# Substitutions in an antibody Fv against UPF0235 protein DRI34_10145

The target is the bacterial UPF0235 protein DRI34_10145: MLLDLWVQPGASRSGFAGRHGERLKVRLAAPPLEGRANRELLKFLAAELGLPRSRLELVAGAHGRGKTVRVSAPGDFLKHLPVDEP

The starting Fv, with heavy (H:) and light (L:) chains each numbered sequentially: VH: EVQLVESGGGLVQPDGSLRLSCAVSGYTDTGYPNYNWIRQAPGKGLEWVASVKFSGNKNYNPSVKGRITISRDDSKNTFYLQMNSLRAEDTAVYYCARLAGGIRNTGSVVWGQGTLVTVSS VL: DIQLTQSPSSLSASVGDRVTITCRASQSLSFNGYNYLNWYQQKPGKAPKLLIYAASYLQSGVPSRFSGSGSGTDFTLTISSLQPEDFATYYCQQDYDGVYTFGQGTKVEIK

Modelled complex:
């Protein structure tokens, strides 16, 4: 299943921050360096979802704030995210 | 290395309230720790009560929803369980813990020693 | 929600016996090669201790006489040669979808 995100690096603390359009907004405590921000994003999401890191793959948006992550997980993991409600 | 210590247990009357604390100490990795409360009634099994994630997102066992809230204060390295409208069935040892969750690093599994909550009439 | 049923609820065995405890889940705990089931040991007055994770992987520091097996809905904890320090209650626990459930426990008593 795919998770569409709007990612802001350089935050003091990683966390969810509502939406940016149709994308779930994520602030990251990581330098605004694409490789580091992408790795930190996947680490944060894996911990949040309670999944091994290997279950998450960045499939689009390596170079921009709009990113898409494939999540290979059992069940409906989306119901455990804070913004699956309006 | 990482230690979790519960406090705030004790004797409370039915319909009363109690706040449990879990102090986190020791050297930790820069992960995104999620914390849990698990309880065990005398002579009974383990029951998961609630979790709070690094993001602040919370999950509850349906059996306690509406009466019990979990929270965390990372500035104090502490997380809490607020229990209201207490009943006799809430009598238990309450553990705070970091649990295994789809893990590759089981060194992050840590339990406190427990604190007893007694609800007596 | 996922229910875990352990069998037996209690057992008595002699030192040196092979002990087998089962855990049955109300739905599969297996996904893409991973089994989302853990085993804990708890001695009286103490917090639980992790023994087995992901159904079959031995936690560091746990004796090799402990092993886990199974997939799908059926899981087994085996103690190949029971020792006096193994009298305890054993719990299975699932972490399939970020909501946790424990089995009701199996008490192991030494004859």
């Amino acid at each position: 299943m795919l998770l569409d995100l709007w990612v802001q690096p350089g935050a003091s603390r990683s966390g969810f921050a509502g939406r940016h359009g149709e994308r779930l907004k994520v602030r990251l405590a990581a330098p605004p360096l694409e490789g580091r921000a992408n790795r930190e994003l996947l680490k944060f999401l894996a911990a949040e979802l309670g999944l091994p890191r290997s279950r998450l793959e960045l499939v689009a948006g390596a170079h921009g704030r709009g990113k898409t992550v494939r999540v290979s997980a059992p069940g409906d993991f989306l119901k455990h995210l804070p913004v699956d409600e309006p | 290395e990482v230690q979790l210590v519960e406090s705030g247990g004790g004797l409370v009357q039915p319909d009363g309230s109690l706040r449990l604390s879990c102090a986190v100490s020791g050297y930790t990795d820069t992960g995104y720790p999620n914390y849990n409360w698990i309880r065990q009634a005398p002579g009974k099994g383990l029951e998961w009560v609630a979790s709070v994630k690094f993001s602040g997102n919370k999950n509850y066992n349906p059996s306690v929803k509406g009466r019990i809230t979990i929270s965390r204060d990372d500035s104090k390295n502490t997380f809490y369980l607020q229990m209201n409208s207490l009943r006799a069935e809430d009598t238990a040892v309450y553990y705070c813990a970091r649990l295994a969750g789809g893990i590759r690093n089981t060194g992050s599994v840590v339990w406190g020693q427990g604190t007893l909550v007694t609800v007596s009439s | 929600d996922i229910q875990l049923t352990q069998s037996p609820s209690s057992l008595s065995a002699s030192v040196g016996d092979r002990v087998t405890i089962t855990c049955r889940a109300s739905q599969s705990l297996s996904f893409n090669g991973y089994n989302y089931l853990n085993w804990y040991q708890q001695k009286p007055g103490k917090a639980p201790k992790l023994l087995i994770y992901a159904a079959s992987y031995l936690q560091s520091g746990v004796p090799s006489r402990f092993s886990g097996s199974g997939s799908g809905t059926d899981f087994t904890l085996t103690i190949s040669s029971l020792q006096p320090e193994d009298f305890a209650t054993y719990y299975c626990q699932q972490d399939y979808d970020g909501v946790y459930t424990f089995g009701q426990g199996t008490k192991v008593e030494i004859k």

All structures and binding changes described here were predicted by computation, and none was confirmed by measurement.

## L:F31E

Under L:F31E, predicted binding was far worse than for the starting design, the initial template. L:Phe31 in CDR-L1 had rested against target Ser72, Ala73 and Pro74, whereas the candidate had no reliable pose. That uncharged patch probably suited a phenyl ring much better than a carboxylate, which is costly to strip of water.

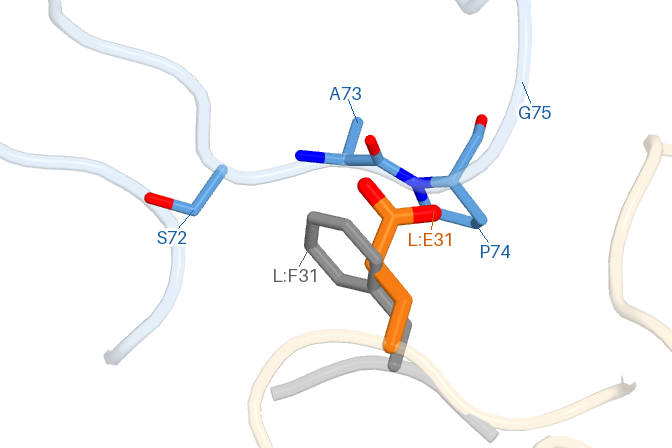
L:F31E near target Ser72, Ala73 and Pro74, with the old side chain gray, the new one orange and target residues blue. In every panel, a dashed line is a polar contact in that particular model; a bond that most other predictions lack is treated as absent in the text.

## H:Y32I + L:F31L

The predicted effect of H:Y32I + L:F31L on binding was a large reduction, with no dependable pose. H:Tyr32 in CDR-H1 had hydrogen-bonded to target Ser14 and Glu40 and also lain against Lys43, Phe44 and Ala47. Isoleucine lacks its hydroxyl, and both substitutions removed flat rings, so either could have been responsible.

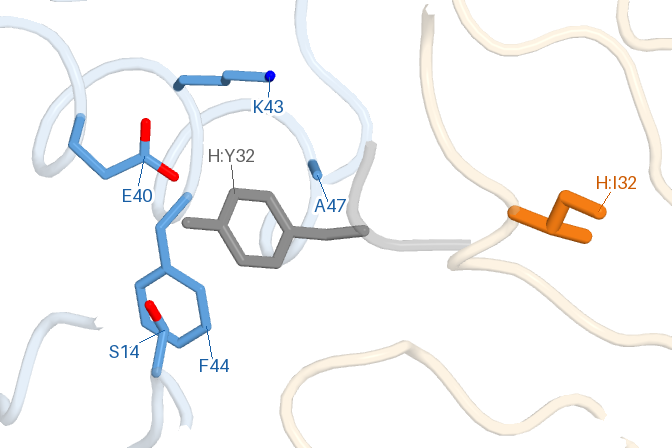
H:Y32I overlaid on the template's pose, near target Ser14, Glu40 and Phe44.

## H:K53E

The binder with H:K53E was predicted to underperform the template badly and could not be placed with confidence. H:Lys53 in CDR-H2 had lain along target Glu48 and hydrogen-bonded to its backbone. Losing that long, positive donor probably mattered, and a carboxylate beside Glu48 may have added repulsion.

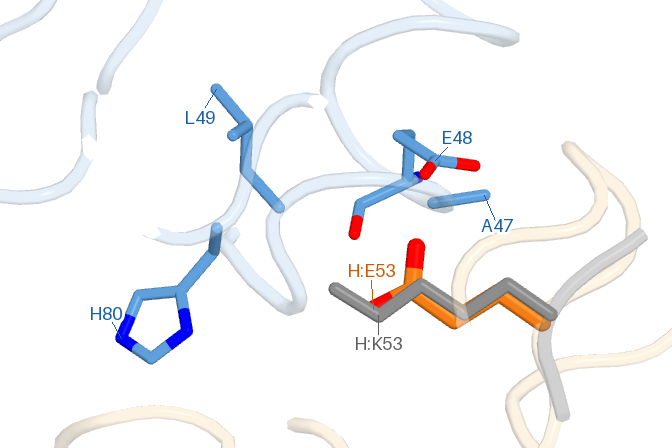
H:K53E overlaid on the template's pose, near target Glu48 and His80.

## H:N59D + L:N32I

With H:N59D + L:N32I, the complex was expected to be much less stable, and its pose was uncertain. H:Asn59 in CDR-H2 had only grazed target His80, while L:Asn32 in CDR-L1 had hydrogen-bonded through its own backbone to Arg55. Isoleucine could in principle keep such a bond, so the contacts did not explain the loss or single out either substitution.

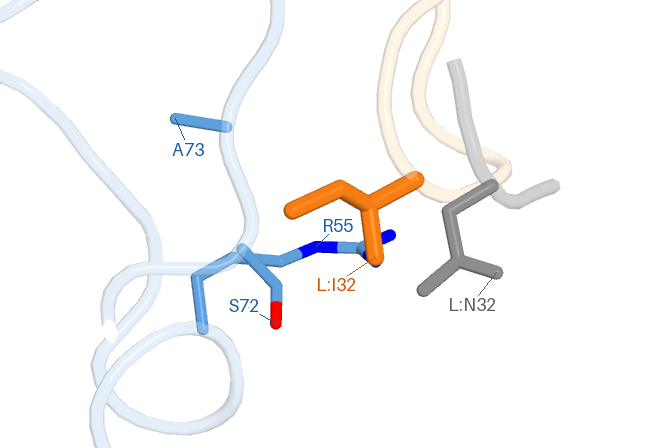
L:N32I overlaid on the template's pose, near target Arg55 and Ser72.

## H:G102W

The H:G102W variant was predicted to bind far less tightly than the template, with no convincing pose. H:Gly102 in CDR-H3 had just brushed target Gly50, Leu51 and Pro52. Tryptophan may have found no room there, or the loop may have needed glycine's backbone freedom.

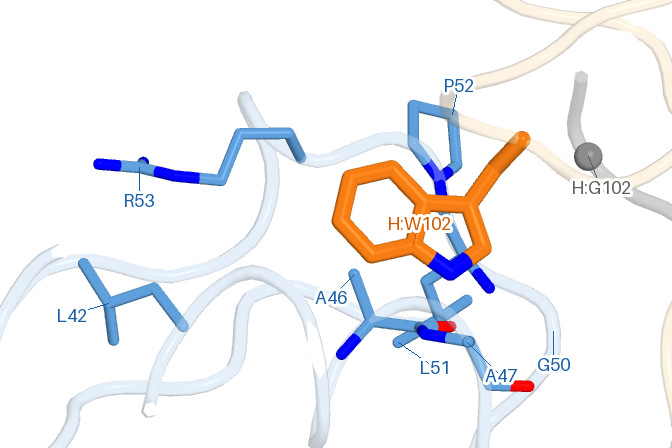
H:G102W overlaid on the template's pose, near target Gly50, Leu51 and Pro52.

## L:N32D

Under L:N32D, predicted binding was far better. L:Asp32 kept the backbone hydrogen bond to target Arg55 and added a salt bridge with it. Aspartate is nearly the shape of asparagine, so it probably supplied a complementary charge with little disturbance. Elsewhere, the backbone of H:Phe54 gained a hydrogen bond to target Glu48. This candidate became the template.

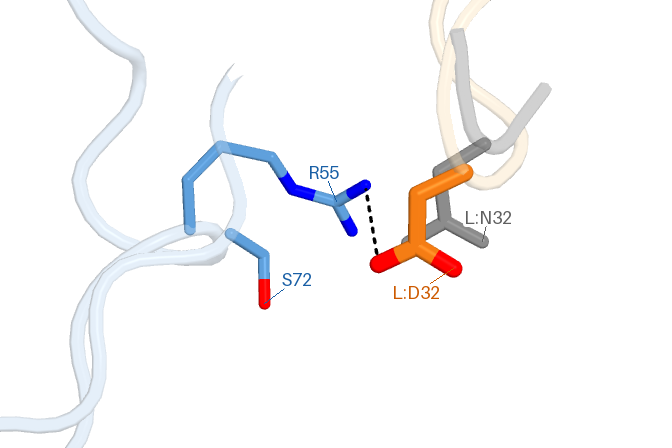
L:N32D near target Arg55 and Ser72.

## H:N57Y + H:N59L

The predicted effect of H:N57Y + H:N59L on binding was an improvement. In CDR-H2, H:Asn57 had hydrogen-bonded to the backbone of target His80. H:Tyr57 bonded to the Lys79 backbone instead and spread over His80, Leu81 and Pro82, while H:Leu59 turned a marginal touch of His80 into packing. Greater buried surface plausibly helped, though neither substitution was tested alone. Both were carried forward.

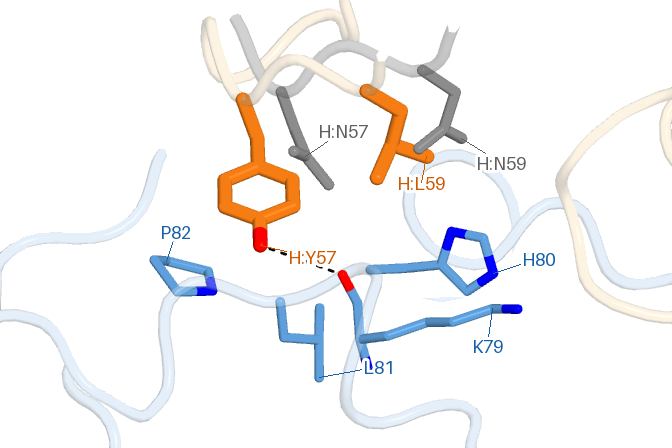
H:N57Y + H:N59L near target Lys79, His80, Leu81 and Pro82.

## H:Y32L + H:F54N

The binder with H:Y32L + H:F54N was predicted to fall far short of the template. H:Leu32 held none of tyrosine's contacts steadily. H:Phe54 in CDR-H2 had covered target Arg13 and Ser14, with backbone hydrogen bonds to Arg13 and Glu48, but H:Asn54 merely skimmed Glu48. H:Tyr57 also lost its bond to target Lys79, and L:Asp32 its packing on Arg55, suggesting that removing the two rings loosened the wider interface.

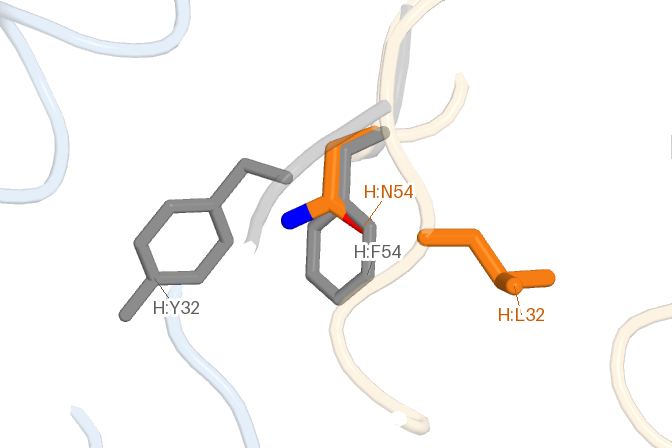
H:Y32L + H:F54N with the template overlaid on the new pose, and no target residue close enough to be drawn.

## H:Y32W

With H:Y32W, the modelled complex was much less stable. H:Trp32 still lay against target Ser14, Lys43, Phe44 and Ala47, but it lost contact with Glu40 and both of tyrosine's hydrogen bonds. H:Phe54 also stopped packing against Ser14. Aromatic bulk alone was apparently insufficient: the site seemed to need tyrosine's shape and hydroxyl.

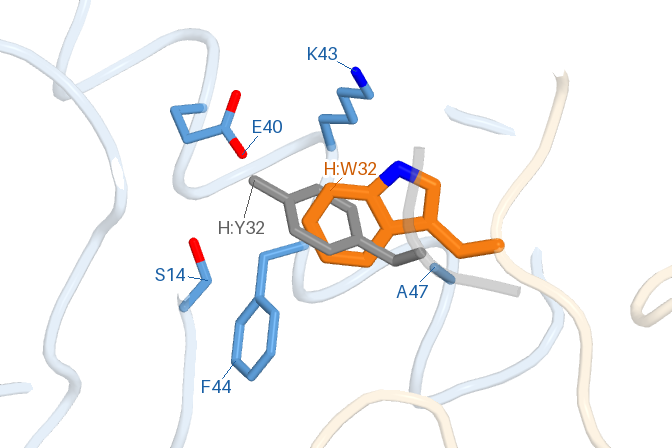
H:Y32W near target Ser14, Glu40, Lys43, Phe44 and Ala47.

## H:K53N

The H:K53N variant was expected to bind far less tightly than the template, and no reliable pose emerged. H:Lys53 had been touching target His80 as well as Glu48. Because a neutral replacement also fared poorly, repulsion was unlikely to be the whole explanation for H:K53E. Lysine's reach and positive charge probably mattered in themselves.

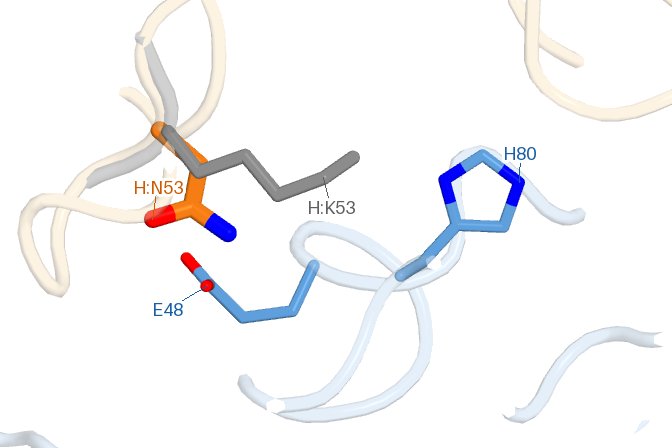
H:K53N overlaid on the template's pose, near target Glu48 and His80.

## H:G101P + L:D32S

Under H:G101P + L:D32S, predicted binding was worse. In CDR-H3, H:Pro101 settled against target Gly50, which glycine had scarcely reached. L:Ser32, however, kept no steady contact, giving up aspartate's salt bridge, hydrogen bond and packing with target Arg55. That loss was a plausible cause, although proline's stiffening of the loop could also have contributed.

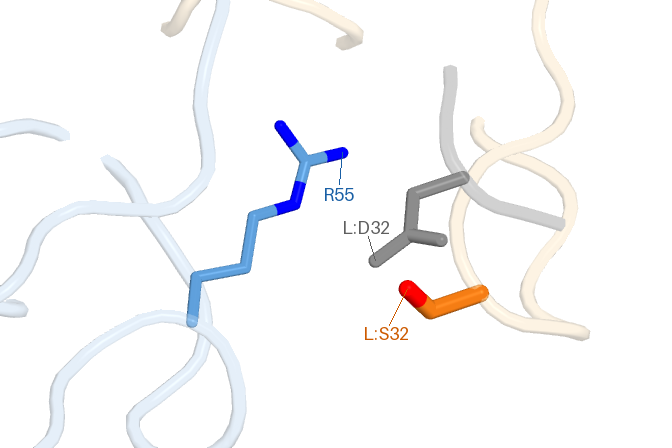
L:D32S near target Arg55.

## H:F54N + L:D97E

The predicted effect of H:F54N + L:D97E on binding was a steep reduction, leaving the pose unresolved. L:Asp97 in CDR-L3 had formed a salt bridge with target Lys79 and backbone hydrogen bonds to Lys79 and His80. Glutamate kept the charge but lengthened the side chain, while H:F54N again removed the ring beside target Arg13 and Ser14. Its recurrence cast suspicion on H:F54N without isolating it.

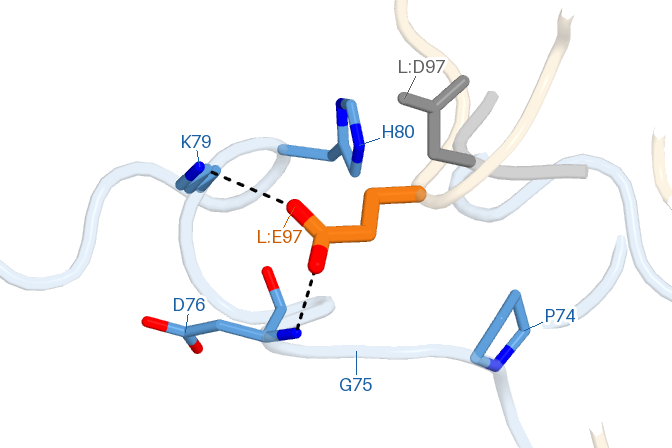
L:D97E near target Asp76, Lys79 and His80.

## H:S55V

The binder with H:S55V was predicted to underperform the template severely and had no trustworthy pose. H:Ser55 in CDR-H2 had sat against target Phe16 and hydrogen-bonded to Glu48 through both backbone and side chain. Valine removed the hydroxyl and added branched bulk, probably spoiling a snug polar fit.

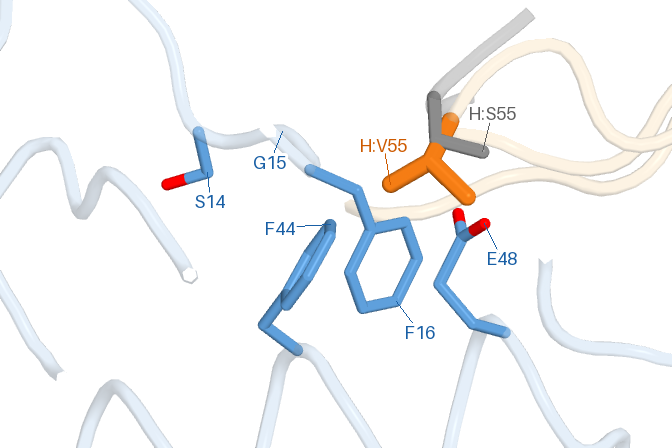
H:S55V overlaid on the template's pose, near target Phe16, Phe44 and Glu48.

## H:S55N

With H:S55N, the complex was expected to be far less stable, again without a settled pose. Asparagine can donate hydrogen bonds, so polarity alone seemed unable to replace serine. Together with H:S55V, this suggested that the space by target Phe16 and Glu48 called for a small side chain with a precisely placed hydroxyl.

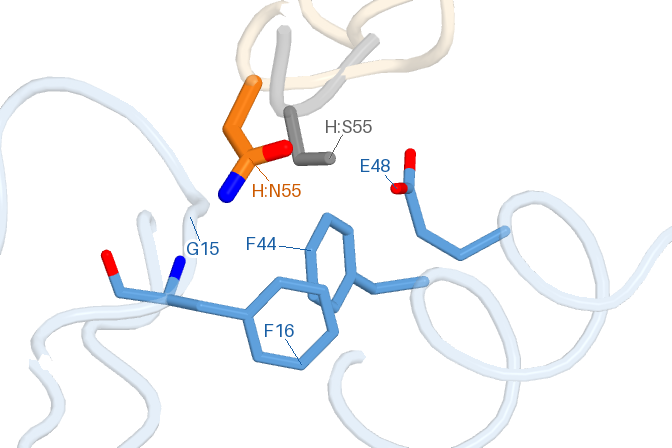
H:S55N overlaid on the template's pose, near target Phe16, Phe44 and Glu48.

## H:Y32T + L:F31W

The H:Y32T + L:F31W variant was predicted to bind much less tightly than the template and could not be reliably positioned. Threonine's hydroxyl was probably on too short a side chain to reach target Ser14 and Glu40 as tyrosine's had. Tryptophan may have been too large by target Ser72, Ala73 and Pro74, but the pairing left that open.

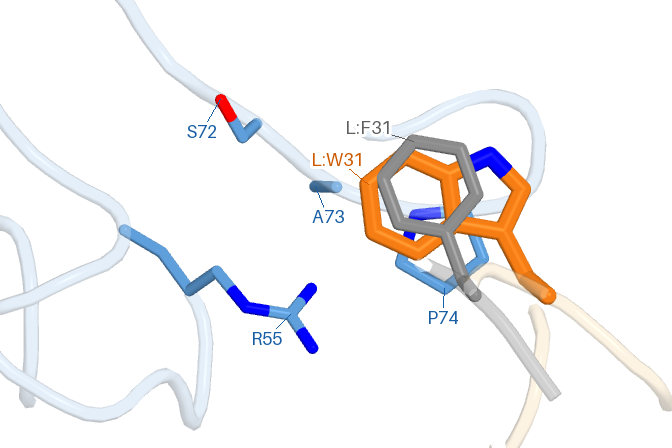
L:F31W near target Ser72, Ala73 and Pro74.

## L:Y96R

Under L:Y96R, predicted binding was better. L:Tyr96 in CDR-L3 had rested on target Pro74, and L:Arg96 preserved that contact while adding a salt bridge with Asp76. Arginine's long stem and charged tip probably let it serve both roles. L:Tyr36 gained packing against target Phe77, although L:Asp32 lost its packing on Arg55 and L:Asp97 its salt bridge with Lys79. The substitution was kept.

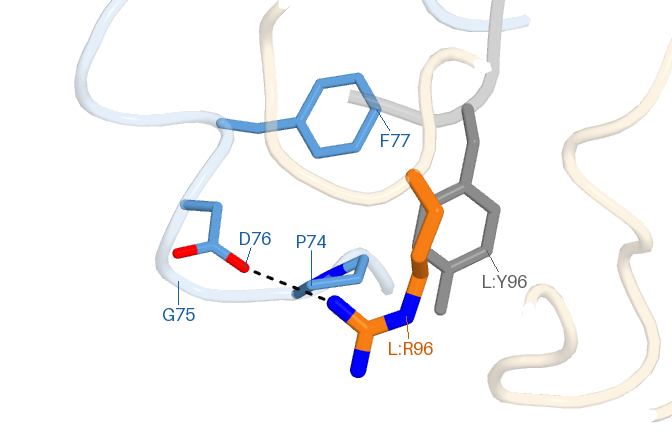
L:Y96R near target Pro74, Asp76 and Phe77.

## The final design

The best design carried H:N57Y + H:N59L + L:N32D + L:Y96R. It was predicted to bind far better than the starting Fv, with a confidently modelled interface.

Its sequence was: VH: EVQLVESGGGLVQPDGSLRLSCAVSGYTDTGYPNYNWIRQAPGKGLEWVASVKFSGYKLYNPSVKGRITISRDDSKNTFYLQMNSLRAEDTAVYYCARLAGGIRNTGSVVWGQGTLVTVSS VL: DIQLTQSPSSLSASVGDRVTITCRASQSLSFDGYNYLNWYQQKPGKAPKLLIYAASYLQSGVPSRFSGSGSGTDFTLTISSLQPEDFATYYCQQDRDGVYTFGQGTKVEIK

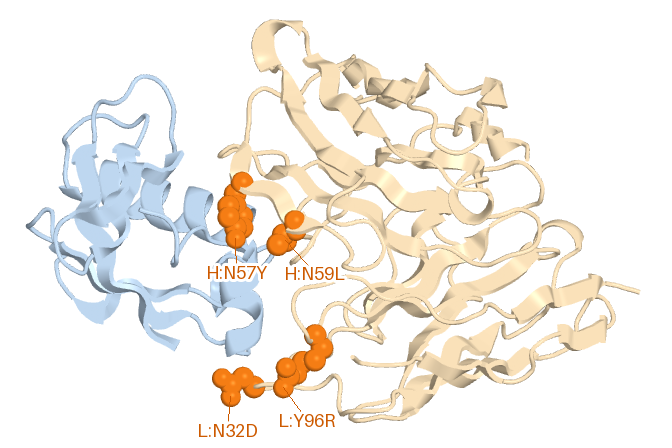
The whole final complex, with the target pale blue, the binder pale orange and the side chains that differ from the start shown as orange spheres.

## What the target wants from a binder

On the heavy chain, the predictions favored keeping H:Tyr32, whose ring lay against target Lys43, Phe44 and Ala47 and whose hydroxyl reached Ser14 and Glu40. Around target Glu48 they favored the long, positive H:Lys53 and the small, hydroxyl-bearing H:Ser55. H:Phe54 also appeared worth keeping, though it was only replaced alongside other substitutions. The target stretch from Lys79 to Pro82 accepted more hydrophobic surface, supplied jointly by H:Tyr57 and H:Leu59.

On the light chain, they favored a phenyl ring at L:31 against target Ser72 to Pro74, aspartate at L:32 near Arg55, and arginine at L:96 to touch Pro74 and pair with Asp76. The final model showed only the backbone hydrogen bond from L:Asp32 to Arg55, so that salt bridge was a less certain feature.

The predictions disfavored acids at L:31 and H:53, shortening H:Lys53, enlarging H:Ser55, tryptophan at H:102, and every tested replacement of H:Tyr32. Overall, they favored preserving the closely fitted residues while adding complementary charge or packing beside them.